Designing a minibinder against a Burkholderiaceae secretion system apparatus protein

The target is a secretion system apparatus protein from Burkholderiaceae.

Target sequence: MDLQTQRRLEQFLRLSDLPSVRITPRMEFVVPPYRLYIEYLDERILLSLARQIEAPHRVVVLKSLLNRCQPARLQGVPLRAYVLRNHQVLSCSPAPESEVNHWIACYHTMRRLLDAHFGEN

Starting binder sequence: QKLSFEDILDIIEAFFKNNPNASEEEKEEFIRSLASDQYKAFGFTEEEIEKQIKELAELFLEEAKSQ

Predicted complex (target, then binder):
Amino acid sequence: MDLQTQRRLEQFLRLSDLPSVRITPRMEFVVPPYRLYIEYLDERILLSLARQIEAPHRVVVLKSLLNRCQPARLQGVPLRAYVLRNHQVLSCSPAPESEVNHWIACYHTMRRLLDAHFGEN
Amino acid sequence: QKLSFEDILDIIEAFFKNNPNASEEEKEEFIRSLASDQYKAFGFTEEEIEKQIKELAELFLEEAKSQ
């Protein structure tokens, strides 16, 4: 990971009110009710935001989320919806030259979409 | 004409309920045949799609057992 990418990740953490930690290629943050994953591979950032879904709701929530995300592309970057065991996940891989403000916008959009499935809060 | 991803999941759900004795491979192949193009449209790689097929198979298998 080059130094400029490390600095951009540090700025993303700071502007998103995340803990100031040593930058690594795979970072995890607990932001209740979510978990945020930040991965760096092949010069790309992958942002993943996960929320636990109770067993009786997993299929219906997945169907609803996929339906909403199909048309909801973020400035040409696909917003992906998927499952990982008992979690519903949204992920976005911004272009390598994208600005930190774009990463922040992706993160906030993913939070908003995950909240919409549960109504208010 | 193309099915929505929601329609595809409805078809997969029905398959798991109507074919409980289908092998794991048969269930995964059914999901792959219907869902792969939708995952490609979301920007998933082939490796990521295979992982999602396995996760969906587990999801629908658990749902079918609950009913």
């Amino acid at each position: 990971m080059d130094l400029q990418t490390q600095r951009r990740l540090e700025q993303f953490l700071r502007l998103s009110d995340l803990p100031s930690v040593r930058i690594t290629p795979r970072m995890e943050f607990v932001v209740p009710p979510y978990r945020l994953y930040i991965e760096y591979l092949d010069e790309r950032i992958l942002l993943s935001l996960a929320r636990q879904i109770e067993a009786p709701h997993r299929v219906v929530v997945l169907k609803s989320l996929l339906n909403r995300c199909q048309p909801a592309r973020l400035q040409g970057v696909p917003l992906r919806a998927y499952v990982l065991r008992n979690h519903q996940v949204l992920s976005c891989s911004p272009a390598p030259e994208s600005e930190v403000n774009h990463w922040i916008a992706c993160y906030h959009t993913m939070r908003r979409l995950l909240d919409a499935h549960f109504g208010e809060n | 004409q193309k099915l929505s991803f929601e329609d595809i999941l409805d078809i997969i759900e029905a398959f798991f309920k109507n074919n409980p004795n289908a092998s794991e491979e048969e269930k995964e192949e059914f999901i792959r045949s219907l869902a792969s193009d939708q995952y490609k449209a979301f920007g998933f790689t082939e490796e990521e799609i295979e992982k999602q097929i396995k996760e969906l198979a587990e999801l629908f298998l658990e749902e079918a057992k609950s009913q």

Every structure and binding outcome here is a prediction from a modeled interface, not a measurement.

Take the starting binder as the baseline. Is Q1S, at its N-terminus, affinity-enhancing, affinity-reducing or neutral toward the target?

Prediction: Neutral. Glutamine gives way to the smaller, still polar serine. Neither version can be placed reliably on the target, so there are no contacts to compare, and the baseline stays.

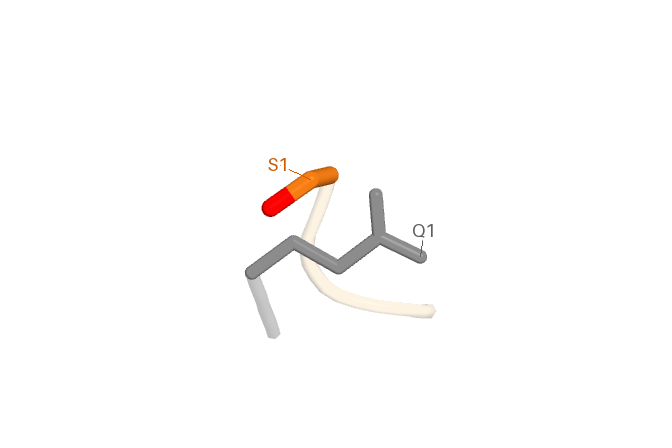
Close-up of Q1S, with the old side chain gray and the new one orange; target residues, blue in these views, are too distant to appear here. The close-ups each come from a single predicted structure, whose polar contacts are dashed; some don't hold up in repeat predictions, and the text doesn't count them.

E13A in the binder's first helix, with F42E in its second: keep or toss, binding-wise?

Prediction: Toss; modeled binding worsens. The pair removes one negative charge and puts another in place of an aromatic ring. The binding mode is uncertain before and after, so no contact explains the decline, and neither mutation can be singled out.

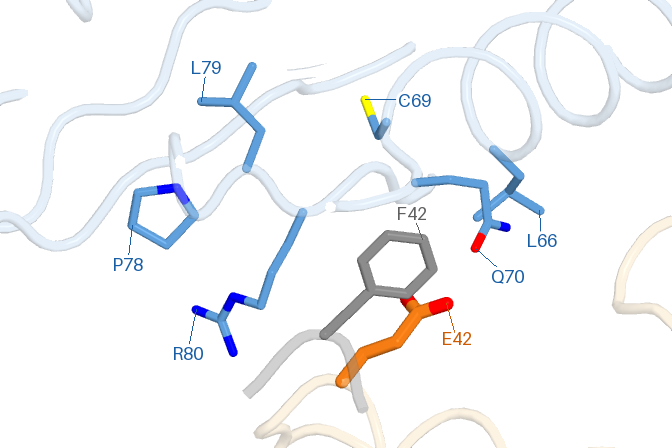
F42E, shown with target residues including L66, C69, Q70 and R80.

Will the target be bound less tightly after F42Y in helix 2 and Q52E in helix 3?

Prediction: Yes, less tightly. One mutation adds a hydroxyl to a ring, and the other turns a neutral amide into an acid. With the binder's placement still unsettled, the cause cannot be traced, and both are dropped.

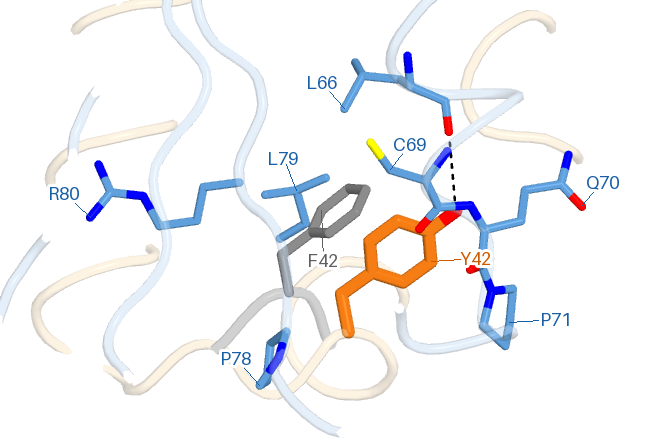
F42Y, shown with target residues including L66, C69, Q70, P71 and R80.

How would you classify E63H, late in helix 3: affinity-enhancing, affinity-reducing or neutral?

Prediction: Affinity-enhancing, by a large margin. The binder now takes a well-defined position, with H63 resting against V59 on a target helix. A mostly uncharged ring plausibly suits that nonpolar valine better than glutamate does, though this contact alone may not explain so large a change. E63H is carried into the baseline.

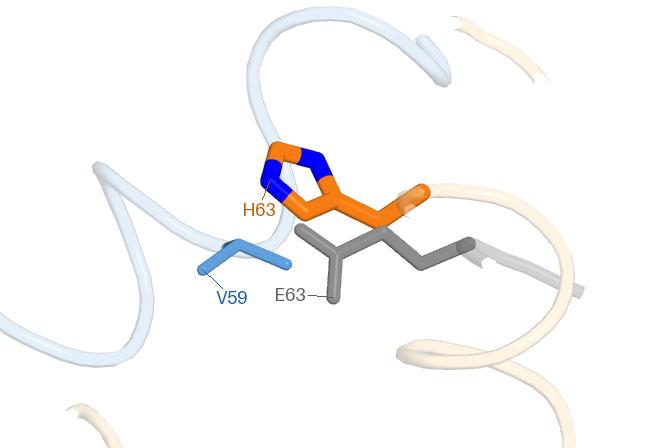
E63H beside target V59.

Q52V and E55Q, both in helix 3: keep or toss?

Prediction: Toss; computed binding worsens. In the baseline, Q52 lies against target Y82 and hydrogen-bonds to the backbone of target V83. Binder E55 rests on target V83 and L84 and bonds to the backbone of target R85. Valine has no side-chain group for such a bond and makes no lasting contact, while Q55 only grazes target Y82, V83 and L84. Binder F42 gains target C69, but binder F44 loses target Y82. The lost backbone bonds are a likely cause, though the two mutations cannot be separated.

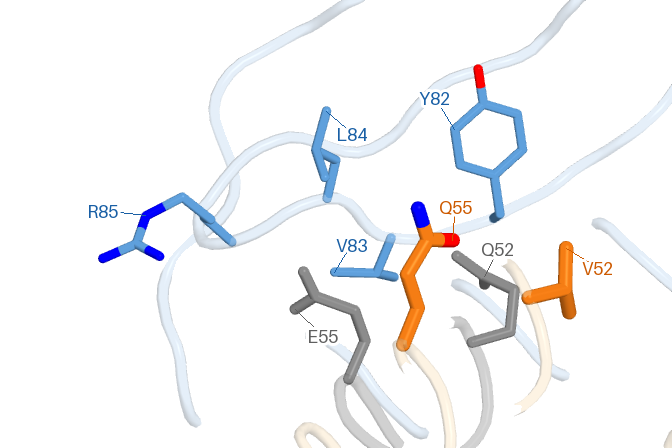
Q52V and E55Q with target Y82, V83, L84 and R85.

Will L9E, in helix 1, leave the target less tightly bound?

Prediction: Yes, far less tightly. Binder L9 nestles against L62, K63 and L66 of a target helix, and with glutamate there the design has no dependable placement. Two leucines and a lysine's hydrocarbon stem make a greasy surface, where burying a charge is probably costly.

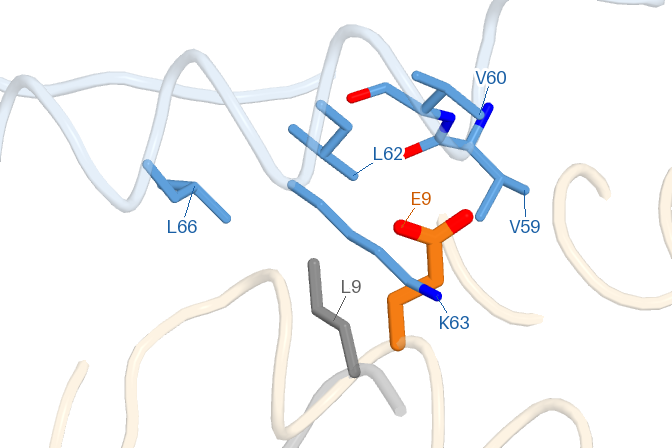
L9E overlaid on the baseline pose, with target residues including L62, K63 and L66.

Is F42Y on its own affinity-enhancing, affinity-reducing or neutral?

Prediction: Neutral. Binder F42 only brushes target Q70 and R80. Tyrosine settles against target L66 and C69 and hydrogen-bonds to the L66 backbone. The extra contacts bring no clear benefit, perhaps because the hydroxyl must give up water to make its bond. The baseline retains F42.

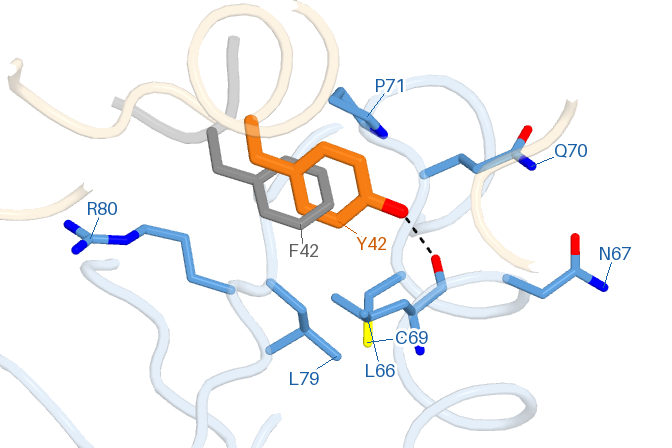
F42Y among target residues including L66, C69, Q70 and R80.

F44W, in the loop between helices 2 and 3: keep or toss, binding-wise?

Prediction: Toss; binding is expected to worsen. Binder F44 touches both R80 and Y82 on a target strand, whereas tryptophan holds only R80. The binder shifts, its Q52 loses target Y82 and the bond to the target V83 backbone, and its E55 comes away from V83 too. The larger ring seems to fit only at its neighbors' expense.

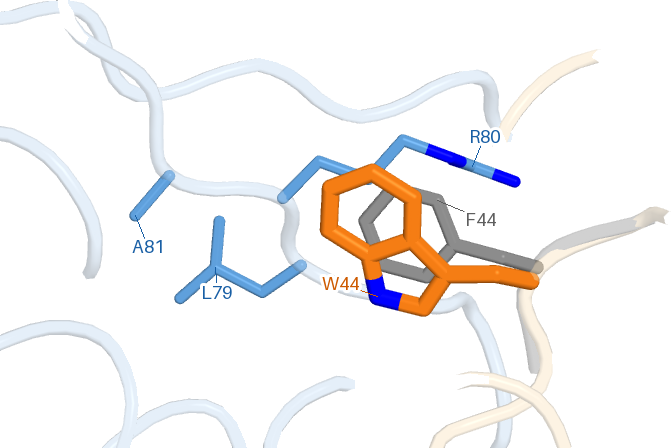
F44W with target L79, R80 and A81, the baseline binder overlaid on the variant's pose.

Will the target be bound less tightly after E55F?

Prediction: Yes, much less tightly. Binder E55 combines contact with target V83 and L84 and a hydrogen bond to the target R85 backbone. Phenylalanine might cover the nonpolar residues but cannot replace that bond, which may be why this design finds no reliable binding position.

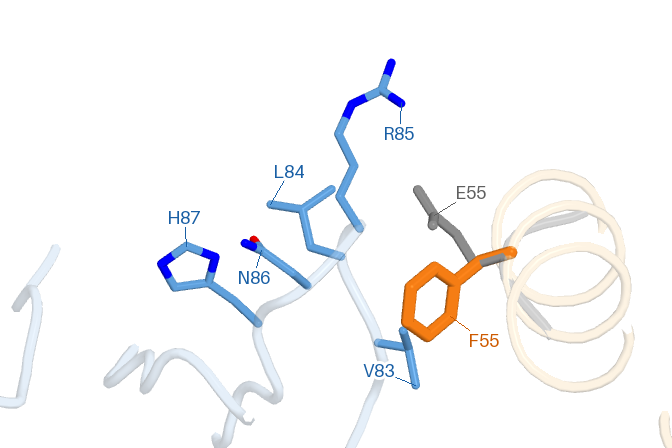
E55F overlaid on the baseline pose, with target residues including V83, L84 and R85.

Where does E6Q, in helix 1, belong: affinity-enhancing, affinity-reducing or neutral?

Prediction: Neutral. Binder E6 leans on target K63 and N67, while glutamine keeps only K63. Neither the negative charge nor the N67 contact appears to matter much, and the baseline is unchanged.

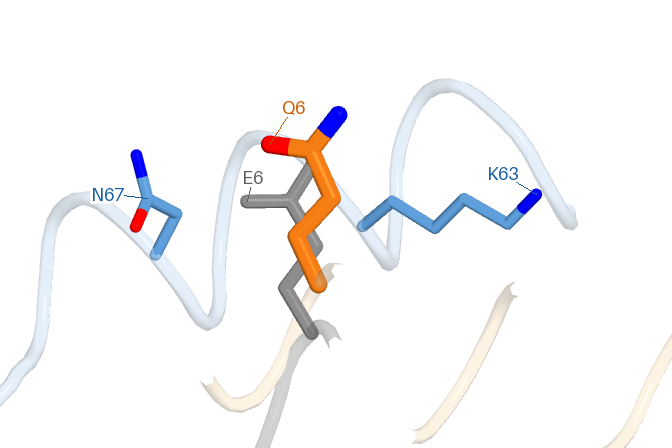
E6Q with target K63 and N67.

L59A together with F60I, in helix 3: keep or toss?

Prediction: Toss; modeled binding worsens sharply. Binder L59 spans target R58, V59 and V83, linking the helix and strand sides of the site, and binder F60 also covers target V59. With a small methyl at one position and a branched chain replacing the ring at the other, the placement becomes uncertain. Lost nonpolar coverage is the likely reason, but each mutation's share is unknown.

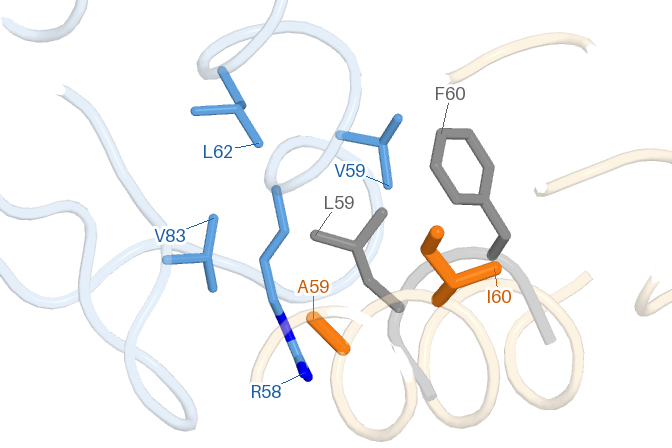
L59A and F60I with target R58, V59, L62 and V83.

Will the binder hold the target less tightly after E13F?

Prediction: Yes, less tightly. Binder E13 forms a salt bridge with target K63, and the uncharged phenylalanine finds no stable partner. Binder F42 picks up target C69, apparently too little to make up for the lost charge pair.

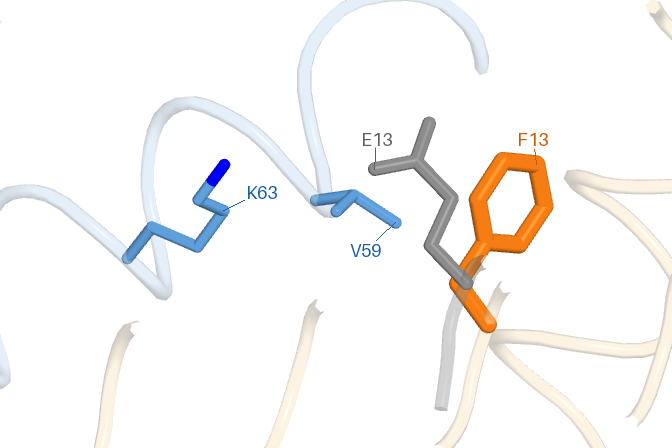
E13F with target V59 and K63.

Would you call H63L affinity-enhancing, affinity-reducing or neutral?

Prediction: Strongly affinity-reducing. Leucine looks like a natural partner for target V59, which binder H63 touches, yet the binding mode becomes uncertain, as it is with glutamate here. Removing a charge is therefore unlikely to be the whole benefit of histidine. Its flat shape or polar nitrogens may matter, but the contacts do not settle this.

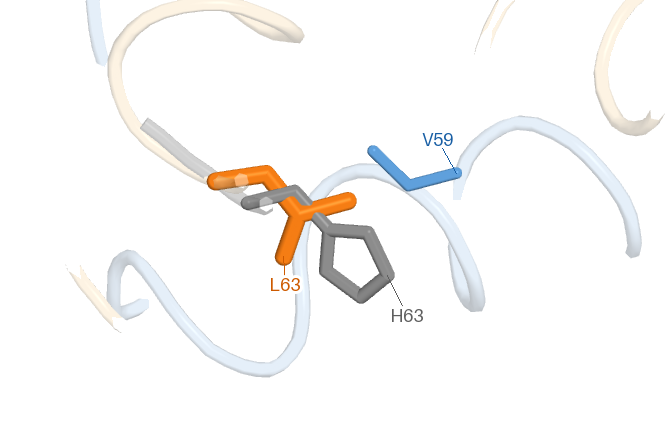
H63L beside target V59.

F44Y, in the binder's loop: keep or toss, binding-wise?

Prediction: Keep; computed binding improves. Tyrosine preserves the ring's contacts with target R80 and Y82 and adds a hydrogen bond to the backbone of target A81. Binder E48 now touches and hydrogen-bonds to target Y82, and binder F42 reaches target C69, while binder E6 slips from target K63. Unlike tryptophan, tyrosine seems to add a polar anchor while keeping a ring of fitting size. The baseline now carries F44Y and E63H.

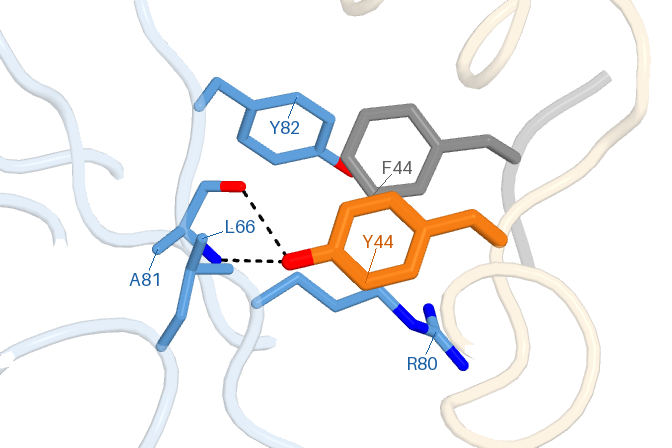
F44Y with target L66, R80, A81 and Y82.

Will the target be bound less tightly after L9M and Q52E together?

Prediction: Yes, far less tightly. In this baseline L9 touches target L62 and K63, whereas methionine touches K63 and L66. Binder E52 stays against target Y82 but loses the bond to the target V83 backbone, plausibly because glutamate lacks glutamine's hydrogen-bond donor. The salt bridge from binder E13 to target K63 also goes, and target Y82 loses its contact with binder Y44 and its bond to binder E48, although E48 gains target R80. The losses cannot be assigned to either mutation alone.

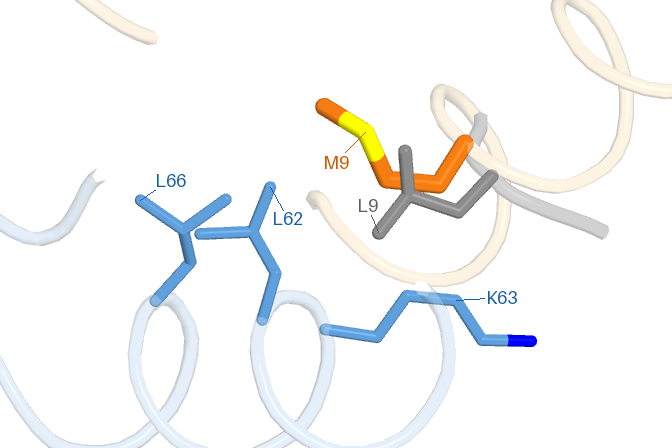
L9M with target L62, K63 and L66.

Is the design with L9H and Y44F affinity-enhancing, affinity-reducing or neutral?

Prediction: Affinity-reducing, by a large margin. A polar ring replaces the leucine that meets target L62 and K63, and position 44 loses the hydroxyl available to the target A81 backbone. No trustworthy arrangement remains. Since an earlier baseline is well placed with F44, L9H is the stronger suspect, though it is not tested alone.

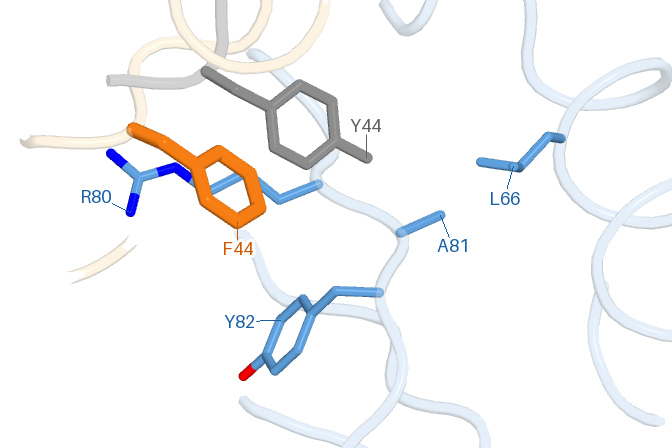
Y44F with target L66, R80, A81 and Y82.

E6K with F42N: keep or toss?

Prediction: Keep; binding is expected to improve. Position 6 stays marginal, with glutamate skimming target K63 and lysine skimming target N67. Binder F42, which in this baseline lies against target C69, Q70 and P71, becomes an asparagine whose backbone hydrogen-bonds to target R80. The smaller residue may let the main chain approach the arginine, but the charge reversal at position 6 could also contribute. Both mutations join the baseline.

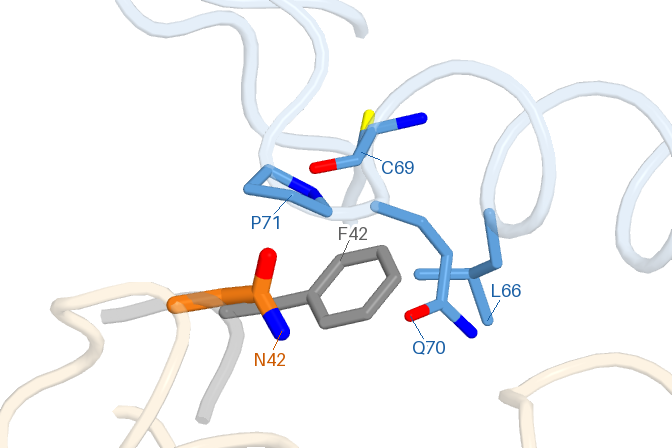
F42N with target L66, C69, Q70 and P71.

Will E48R, in helix 3, leave the target less tightly bound?

Prediction: Yes, less tightly. Arginine still touches target Y82 but lacks the hydrogen bond that E48 makes to it, and binder L59 loses target V83. Glutamate can accept a bond from the tyrosine hydroxyl, a role for which arginine, a donor, is probably ill suited. E48 stays.

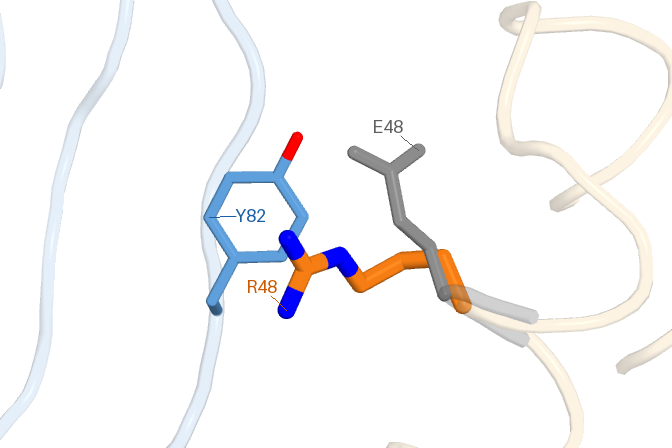
E48R beside target Y82.

How would you classify Q52H: affinity-enhancing, affinity-reducing or neutral?

Prediction: Strongly affinity-reducing. Histidine keeps the contact with target Y82 but, like valine and glutamate, misses the target V83 backbone. Binder N42 loses its bond to target R80, and target Y82 loses both the contact from binder Y44 and the bond from binder E48. A new salt bridge from E48 to target R80 and a contact from binder L9 to target L66 do not compensate. Glutamine's reach and amide group appear to keep this whole region aligned.

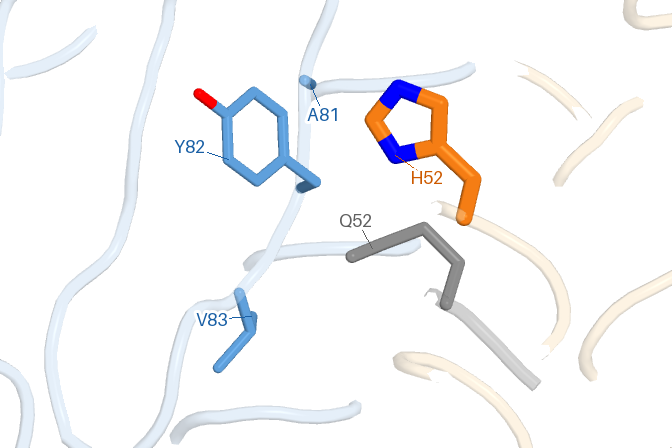
Q52H with target A81, Y82 and V83.

The best design overall carries E6K, F42N, F44Y and E63H. It has a confidently modeled interface and is predicted to bind far better than the starting binder.

Final binder sequence: QKLSFKDILDIIEAFFKNNPNASEEEKEEFIRSLASDQYKANGYTEEEIEKQIKELAELFLEHAKSQ

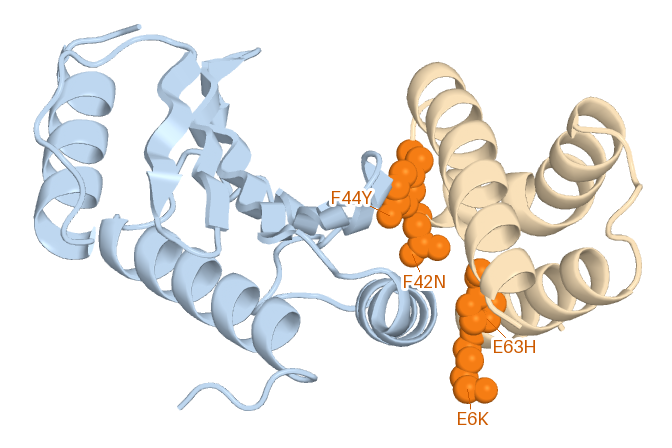
The final complex, with the target pale blue, the binder pale orange and the side chains that differ from the start as orange spheres.

Along the target's stretch from R80 to R85, the predictions favor well-placed hydrogen bonds combined with close packing. Binder Y44, Q52 and E55 bond to the backbones of target A81, V83 and R85, respectively. Binder E48 bonds to target Y82, and the backbones of binder N42 and G43 engage target R80.

On the target's helix, the predictions favor nonpolar cover with acids alongside. Binder F5 meets target L66, binder L9 meets target L62 and K63, and binder L59, F60 and H63 gather around target V59, with histidine preferred over both glutamate and leucine. Binder D10 and E13 pair with target K63. Binder positions 6 and 42 allow more variety, with lysine and asparagine favored as a pair.

The predictions argue against a negative charge at binder position 9, an oversized ring at 44, arginine at 48, phenylalanine in place of the acids at 13 or 55, and trimming 59 and 60 together. They also favor leaving Q52 alone, since every design that replaces it is predicted to bind less well, even when new contacts form elsewhere.